# Shaping a minibinder against a winged helix-turn-helix protein

The target is a winged helix-turn-helix domain-containing protein from the archaeal family Haloferacaceae, and the sequence used here may be a single domain of it. The binding site is a mostly helical surface that mixes hydrophobic side chains with some polar and charged ones.

Target sequence: MDKAFLNPKTVQILISLTGGTSYANEISTTVDCTYSHTVRILQKLEENGLVEGEKEGRKKNYKLTDEGQERAEALVNFLEAGGENQS

The starting binder, 88 residues long: SRSDEITAKLALAAVLYMREQGMSARTIRRNLKAYLKTQSRAVVEEFLSLVSERAEKEEAEGVGGPDFFSARDAAAVIEERPAEIAAQ

In silico complex, binder last:
């Protein structure tokens, strides 16, 4: 459970979902991660209230929750924290 | 709290991502300190605990863990935060 949160791919998955909903296979391609690892990370994010999956027939369509969106945006800001400094 | 733990864990994951992308330790530390100054004391303390645990694990494995955040850095960040952020 905690291992998923310590994986760099978790950051990539959260950020990739800021652009909208995606199926796990699309996410795995976007973040260059195996399908099985992608699903495992998504399940852990769902357990922690950061994403939610909605069944659309045989597939789950994943999106960020409100909390997940806030956290993904904070991660983008973190990755860019030094970009606004002028020295 | 659970929210503070999630915040701290995601911050560590972001640091590891930056390292994987080839960012220098100096740049990572600068970005990290700027970010943590906007976070609660609880987040800073939880992050220090997580990074220290990770560094000990990497040292035991002979990898030489990243030296991007120390107890001294945490103390400085905590003292430099605005009072309104410190109350959060």
């Amino acid at each position: 459970m905690d291992k998923a949160f310590l994986n760099p791919k978790t950051v990539q998955i959260l950020i990739s979902l800021t652009g909208g909903t995606s199926y796990a296979n699309e996410i795995s391609t976007t973040v260059d991660c195996t399908y099985s690892h992608t699903v495992r990370i998504l399940q852990k994010l769902e357990e922690n209230g950061l994403v939610e999956g909605e069944k659309e027939g045989r597939k789950k369509n994943y999106k960020l929750t409100d909390e997940g969106q806030e956290r993904a945006e904070a991660l983008v800001n973190f990755l860019e924290a030094g970009g606004e400094n002028q020295s | 709290s659970r929210s503070d733990e999630i915040t701290a864990k995601l911050a560590l994951a972001a640091v590891l991502y930056m390292r994987e992308q080839g960012m220098s330790a100096r740049t990572i530390r600068r970005n990290l300190k700027a970010y943590l100054k906007t976070q609660s004391r609880a987040v800073v303390e939880e992050f220090l605990s997580l990074v220290s645990e990770r560094a000990e694990k990497e040292e035991a494995e002979g990898v030489g863990g990243p030296d991007f955040f120390s107890a001294r850095d945490a103390a400085a960040v905590i003292e430099e935060r605005p009072a309104e952020i410190a109350a959060q």

The structures and binding outcomes described here all come from computational prediction, and none is measured.

At the start, the binder's first helix runs from the target's Asn48 and Arg71, past Phe5, Leu6 and Pro8, to Phe78 and Leu79. Its second helix also meets target Phe78. Each round makes a few swaps in the best design so far and is compared with that design. The swaps are carried forward only if the prediction improves.

## The first helix and the surface beneath it

What happens when the binder takes Ile6Arg and Ala13Gly, both in its first helix? Predicted binding is reduced, and the swaps are dropped. Ile6 lies against target Phe5 and Arg71. Arginine keeps the Phe5 contact and adds a hydrogen bond to Asn48 and a salt bridge to Glu67, but it also brings a positive charge close to Arg71.

Binder Ala13 rests on target Leu6, which glycine only grazes. Charge repulsion, the lost methyl group or glycine's tendency to loosen a helix could each outweigh the new polar bonds.

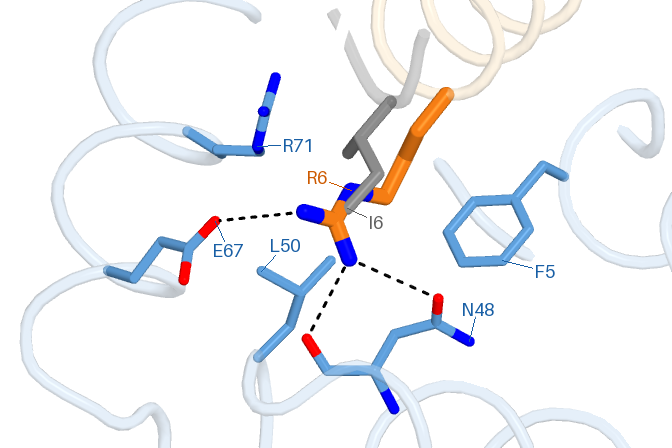
Ile6Arg, with the old side chain in gray, the new one in orange, and target Phe5, Asn48, Glu67 and Arg71 in blue. Dashes in these pictures mark polar contacts in a single prediction; the description keeps to bonds found in a majority of the models.

How does the design respond to Leu12Met and Tyr17Arg? Predicted binding is essentially unchanged, so the starting design stays. Methionine meets target Leu6 as leucine does. Arg17 gives up tyrosine's contact with target Pro8, but still lies along Gln12 and Leu79 and forms a hydrogen bond to Gln12. Its long carbon stem may stand in for part of the ring.

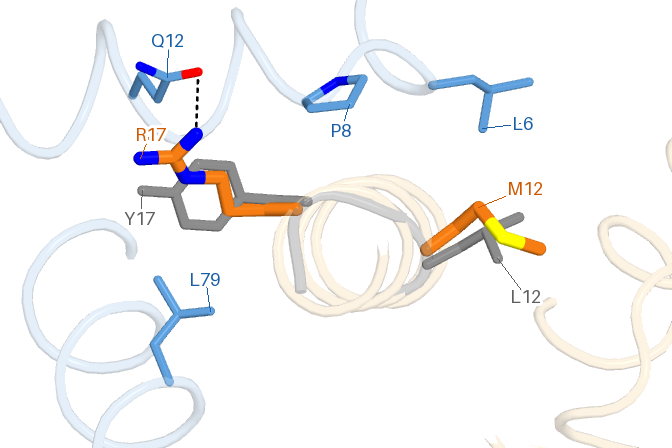
Tyr17Arg and Leu12Met beside target Leu6, Pro8, Gln12 and Leu79.

What about Ala13Pro, together with Arg30His in the second helix? This pair comes out behind in the prediction and is set aside. Binder position 30 has no lasting contact with the target in either form, which points toward position 13. There, proline touches target Phe5 and Val11 instead of Leu6. Proline cannot donate the backbone hydrogen bond that a helix relies on, so it may distort this stretch of the interface.

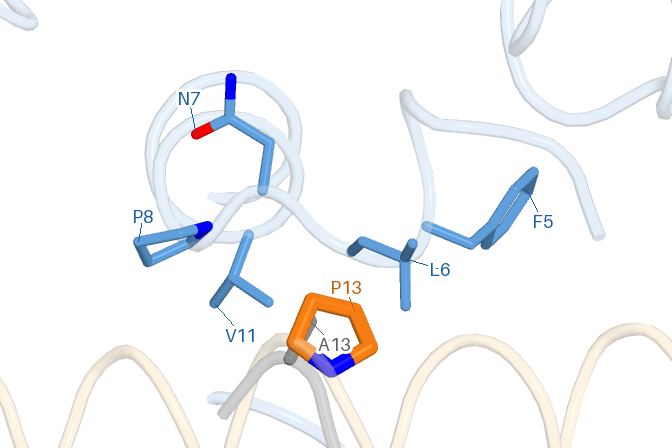
Ala13Pro among target Phe5, Leu6, Pro8 and Val11.

Where do Leu10Gly and Leu12Ile take the design? Predicted affinity is much lower, and neither swap is kept. Binder Leu10 reaches target Leu14, Arg71 and Leu75, whereas glycine, with no side chain, only skims Val11 and Leu75. Ile12 preserves the contact with target Leu6. The likelier cause is therefore the hollow left at position 10, where hydrophobic surface is no longer covered.

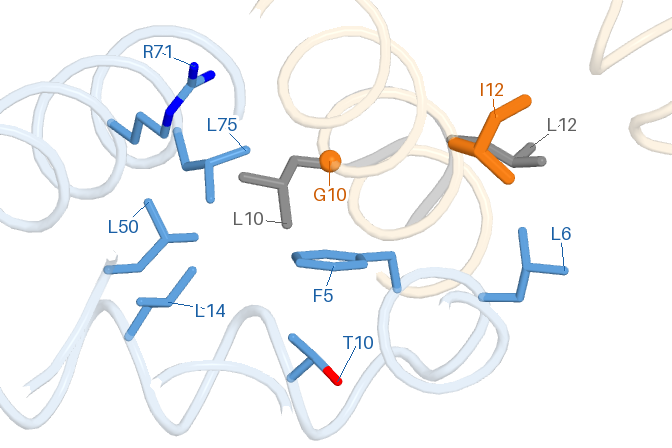
Leu10Gly and Leu12Ile with target Leu6, Leu14, Arg71 and Leu75.

What follows from two conservative swaps, Arg2Lys and Tyr17Phe? The prediction is about level, and the starting design remains in place. Lys2 loses arginine's hydrogen bond to target Asn48. Phe17 covers target Pro8, Gln12 and Leu79 just as tyrosine does. Neither that hydrogen bond nor the tyrosine hydroxyl appears essential.

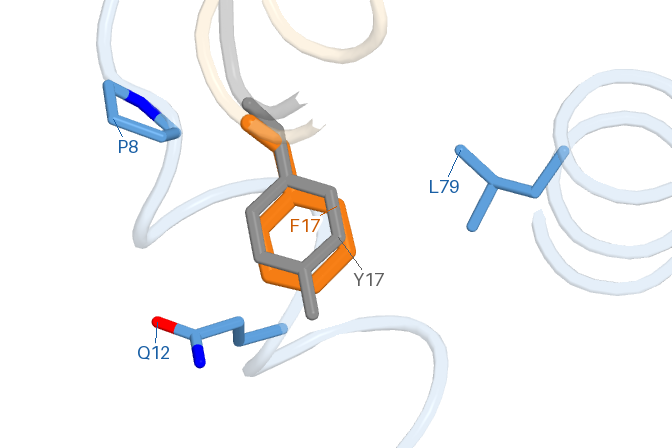
Tyr17Phe facing target Pro8, Gln12 and Leu79.

## Between target Leu6 and Phe78

Suppose both helices receive an aromatic side chain, through Leu12Phe and Leu32Trp: what then? Predicted affinity stays about the same, so the swaps are not retained. Binder position 12 still leans on target Leu6, and position 32 on target Phe78. The larger rings fit but find no new partners, and contacts gained elsewhere bring no clear benefit.

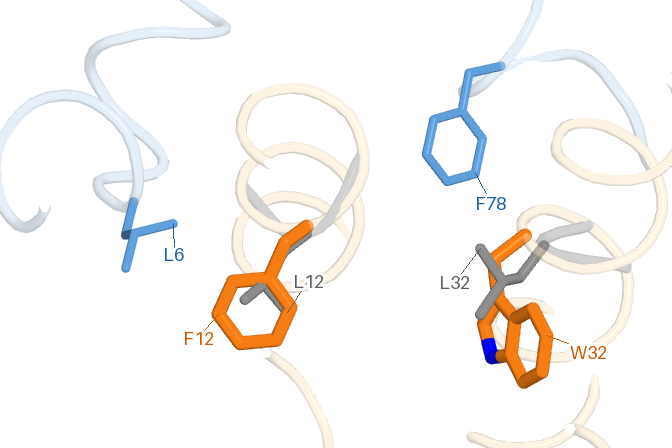
Leu32Trp and Leu12Phe next to target Phe78 and Leu6.

How do Leu10Met, Ala13Arg and Leu32Met fare together? The variant is expected to be a far weaker binder and is discarded. It cannot be placed reliably on the target, so there are no new contacts to interpret. Before the swaps, all three positions touch hydrophobic target side chains. A long, charged arginine in the space of binder Ala13 is a plausible problem, though either methionine may contribute.

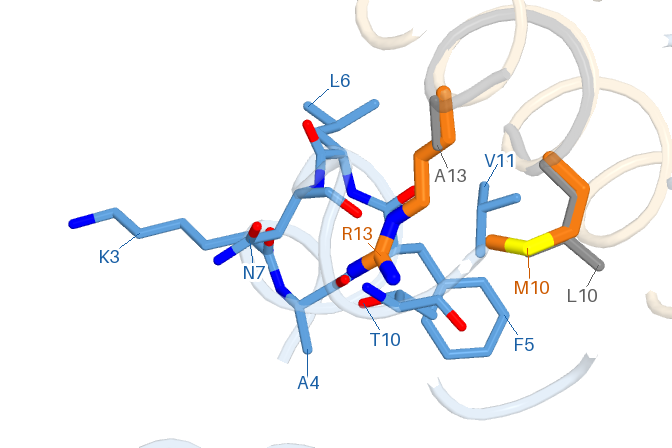
Leu10Met and Ala13Arg, with the variant laid onto the earlier design's pose, near target Phe5, Leu6, Asn7 and Val11.

What is the effect of Lys9Ala and Tyr17Leu, with Ser70Gly in a loop? Predicted binding is improved, and this becomes the best design so far. Ala9 keeps lysine's contact with target Phe5 and also meets Met1. Leu17 holds on to target Pro8, Gln12 and Leu79 and adds Val11, suggesting that a branched aliphatic side chain suits this largely nonpolar patch. Binder position 70 makes no sustained contact before or after. Because the swaps arrive together, none can take the credit alone.

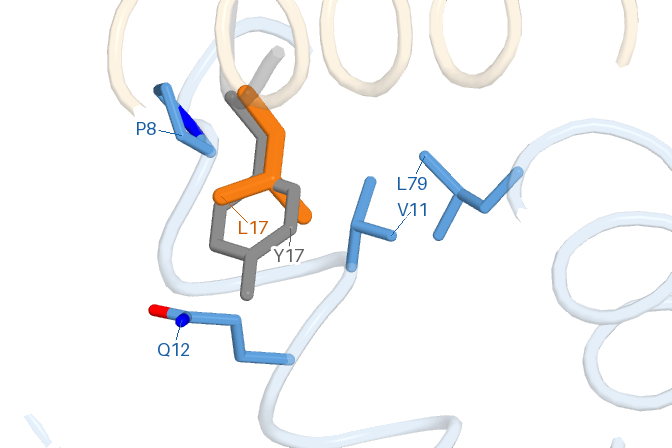
Tyr17Leu amid target Pro8, Val11, Gln12 and Leu79.

On that new background, what do Ala9Gly, Ala11Val and Leu17Lys do? The modelled interface deteriorates, and the swaps are left behind. Gly9 retains only glancing contact with target Met1 and Phe5, while Lys17 loses target Pro8 and Val11. Binder position 11 stays at the fringe of target Phe78. Thinner hydrophobic contact at positions 9 and 17 is a reasonable explanation. Charge alone is less convincing, since arginine is tolerated at position 17 in the starting design.

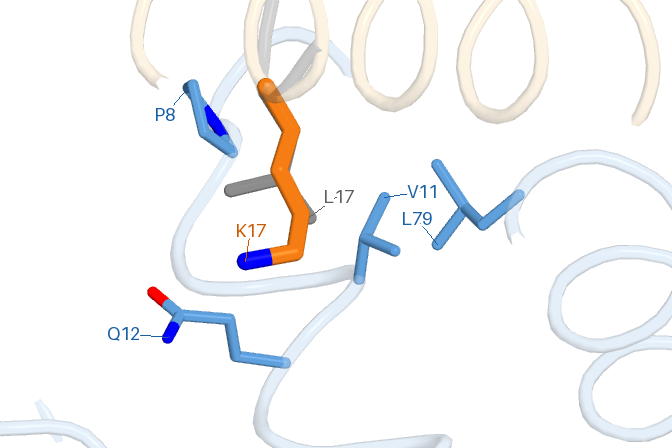
Leu17Lys shown with target Pro8, Val11, Gln12 and Leu79.

What comes of adding hydrophobic bulk with Ala13Phe and Thr27Leu? Predicted binding is sharply reduced, so the best design so far stands. Phe13 touches target Leu6, Asn7 and Pro8, but binder Ala9 comes away from target Met1 and Phe5, and binder Leu17 from Pro8. The ring seems to act as a wedge, making its own contacts at its neighbours' expense. In the second helix, position 27 loses only a faint touch on target Gly82.

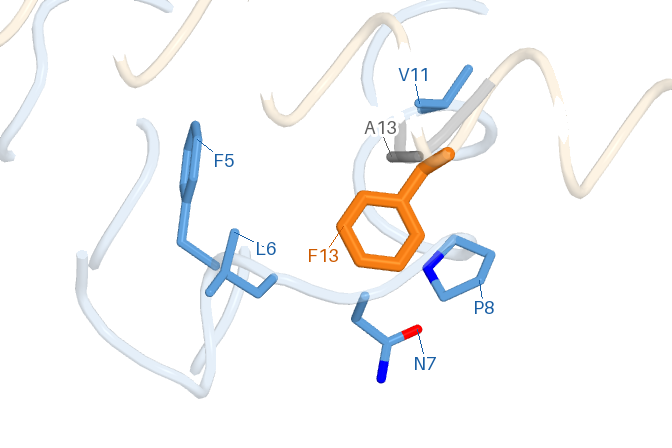
Ala13Phe alongside target Leu6, Asn7 and Pro8.

How does the binder take Leu10Tyr with Tyr35His? It comes out far behind in the prediction, and both swaps are dropped. Tyr10 keeps target Leu14, Arg71 and Leu75 and also reaches Phe5 and Leu50, while His35 still meets target Phe78. Binder Ala9 loses target Met1, but the contacts hardly explain so large a fall. Tyrosine may crowd the pocket or bury its hydroxyl without a partner, and the more polar histidine may cover Phe78 less well.

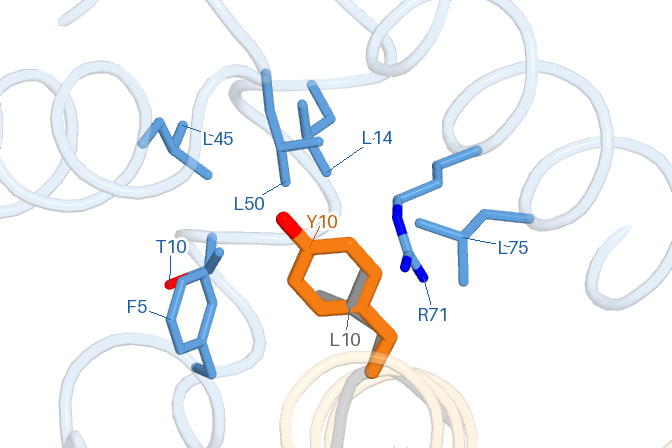
Leu10Tyr surrounded by target Phe5, Leu14, Leu50, Arg71 and Leu75.

## Around target Pro8 and the edges of the site

What happens with Ala11Gly and Leu16Phe? Predicted affinity is higher, and both swaps enter the best design so far. Gly11 brushes target Phe78 as lightly as alanine does, and Phe16 takes over leucine's seat on target Pro8. The differences lie elsewhere: binder Ala9 and Leu12 gain contact with target Leu6, and binder Ile6 trades target Arg71 for Asn48. The helix may be settling a little differently, but the contacts do not reveal which swap is responsible.

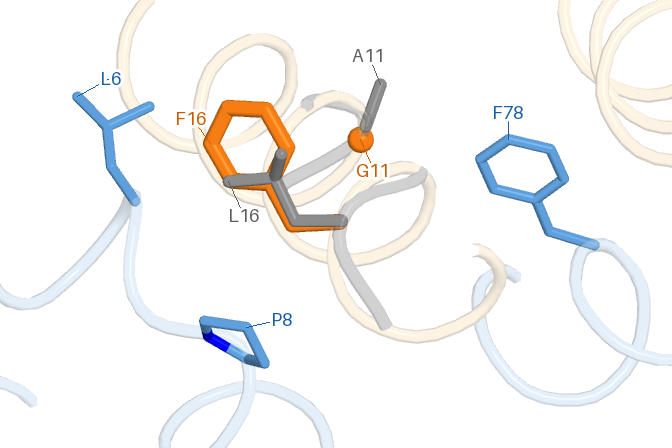
Leu16Phe and Ala11Gly with target Leu6, Pro8 and Phe78.

And if Phe16Leu restores the leucine while Pro82Leu alters the fourth helix? The modelled interface improves, and this variant is carried forward. The contacts do not account for it, since Leu16 only grazes target Leu6 and Pro8, and binder position 82 has no stable contact either way. Replacing a helical proline might steady the binder's own fold. At the least, the design does well without a ring at position 16.

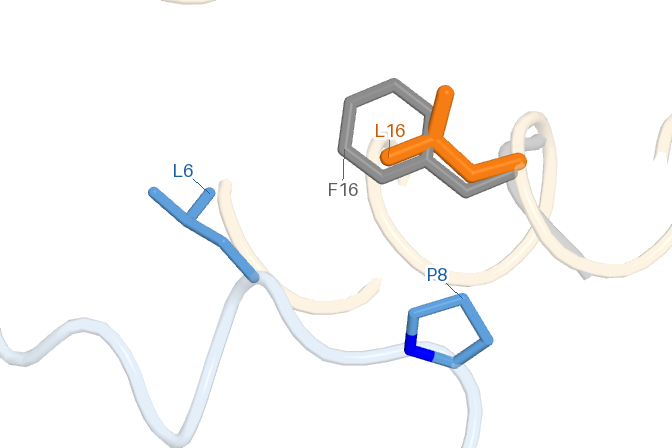
Phe16Leu near target Leu6 and Pro8.

What do Met23Tyr, in a binder loop, and Leu32Phe bring? The result is expected to be a weaker binder and is not kept. Met23 sits just within reach of target Leu79, whereas tyrosine lies against Asn85. Phe32 stays on target Phe78. Meanwhile binder Leu17 loses target Leu79, and binder Tyr35 loses target Ala74, which may cost more than the new contacts return. Bulk at position 32 is a doubtful explanation by itself, given that tryptophan is tolerated there in an earlier round.

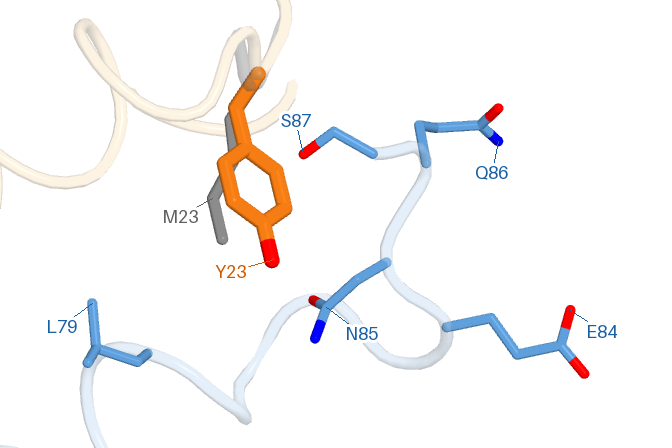
Met23Tyr beside target Leu79, Glu84 and Asn85.

How does the design fare with three valines, Thr7Val, Leu12Val and Glu20Val? Predicted binding is about unchanged, and the best design so far stays as it is. Val7 remains against target Arg71 but cannot make threonine's hydrogen bond. Val12 meets target Leu6 more fully, and Val20 loses glutamate's contact with target Pro8. Either these positions are forgiving or small gains and losses cancel.

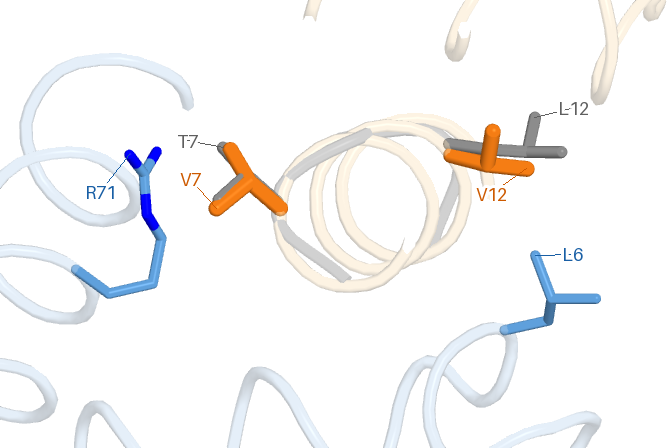
Thr7Val and Leu12Val with target Arg71 and Leu6.

What does Ala13Pro do on this background, paired with Glu20Arg? Predicted affinity is far lower, and the pair is rejected. Proline adds target Asn7, Pro8 and Val11 to alanine's contact with Leu6, yet binder Ala9 loses target Leu6 and binder Tyr35 loses target Ala74. Arg20 scarcely reaches target Pro8, where glutamate rests. Helix distortion would fit both rounds with Pro13, although the charge reversal at position 20 may add to the loss.

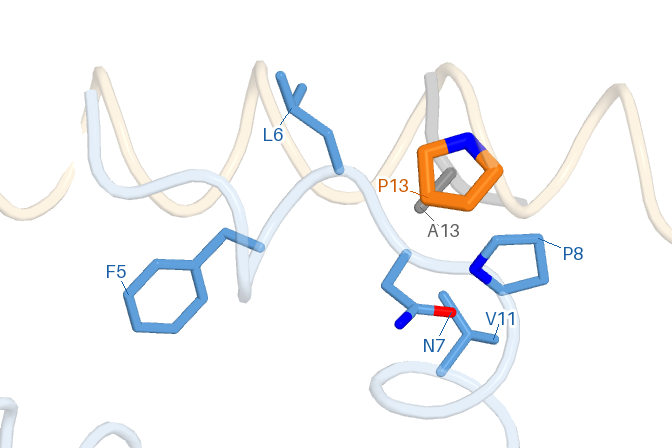
Ala13Pro set against target Leu6, Asn7, Pro8 and Val11.

## The whole interface

The best design overall comes from the round with Phe16Leu and Pro82Leu. It differs from the start by Lys9Ala, Ala11Gly, Tyr17Leu, Ser70Gly and Pro82Leu. It is expected to be a much stronger binder than the starting design, and its interface is predicted with confidence.

Final sequence: SRSDEITAALGLAAVLLMREQGMSARTIRRNLKAYLKTQSRAVVEEFLSLVSERAEKEEAEGVGGPDFFGARDAAAVIEERLAEIAAQ

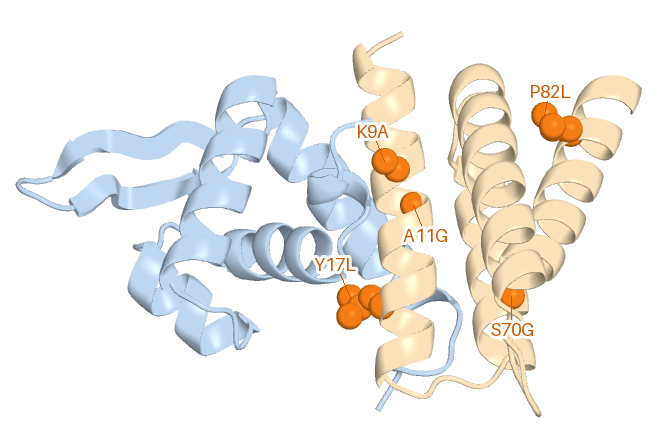
The whole final complex, with the target in pale blue, the binder in pale orange and the side chains that differ from the start as orange spheres.

What, then, does this target want from a binder? The predictions favor a regular helix with a closely fitted hydrophobic face. They prefer leucine at binder position 10, against target Phe5, Leu14 and Leu75, and alanine at position 13, against target Leu6. Every round that changes either comes out behind, though always with other swaps present. Leucine at position 17, spanning target Pro8, Val11, Gln12 and Leu79, and alanine at position 9, beside target Met1, Phe5 and Leu6, belong to a favored combination.

Target Phe78 is enclosed by binder Ala14, Val15, Met18, Leu32 and Tyr35, which suggests keeping that cluster largely nonpolar. Polar bonds flank it and the hydrophobic face: binder Asn31 bonds to the target backbone at Phe78 and Leu79, while binder Arg2, Ser3 and Thr7 engage the patch of target Asn48, Glu67 and Arg71. The hydrogen bonds from positions 2 and 7 each appear dispensable, and position 12 accepts several hydrophobic side chains.

The predictions argue against emptying or enlarging binder position 10, and against glycine, proline or bulk at position 13. More tentatively, they discourage a positive charge at position 6, next to target Arg71. They favor side chains that let the whole helix stay seated over ones that simply touch more of the target.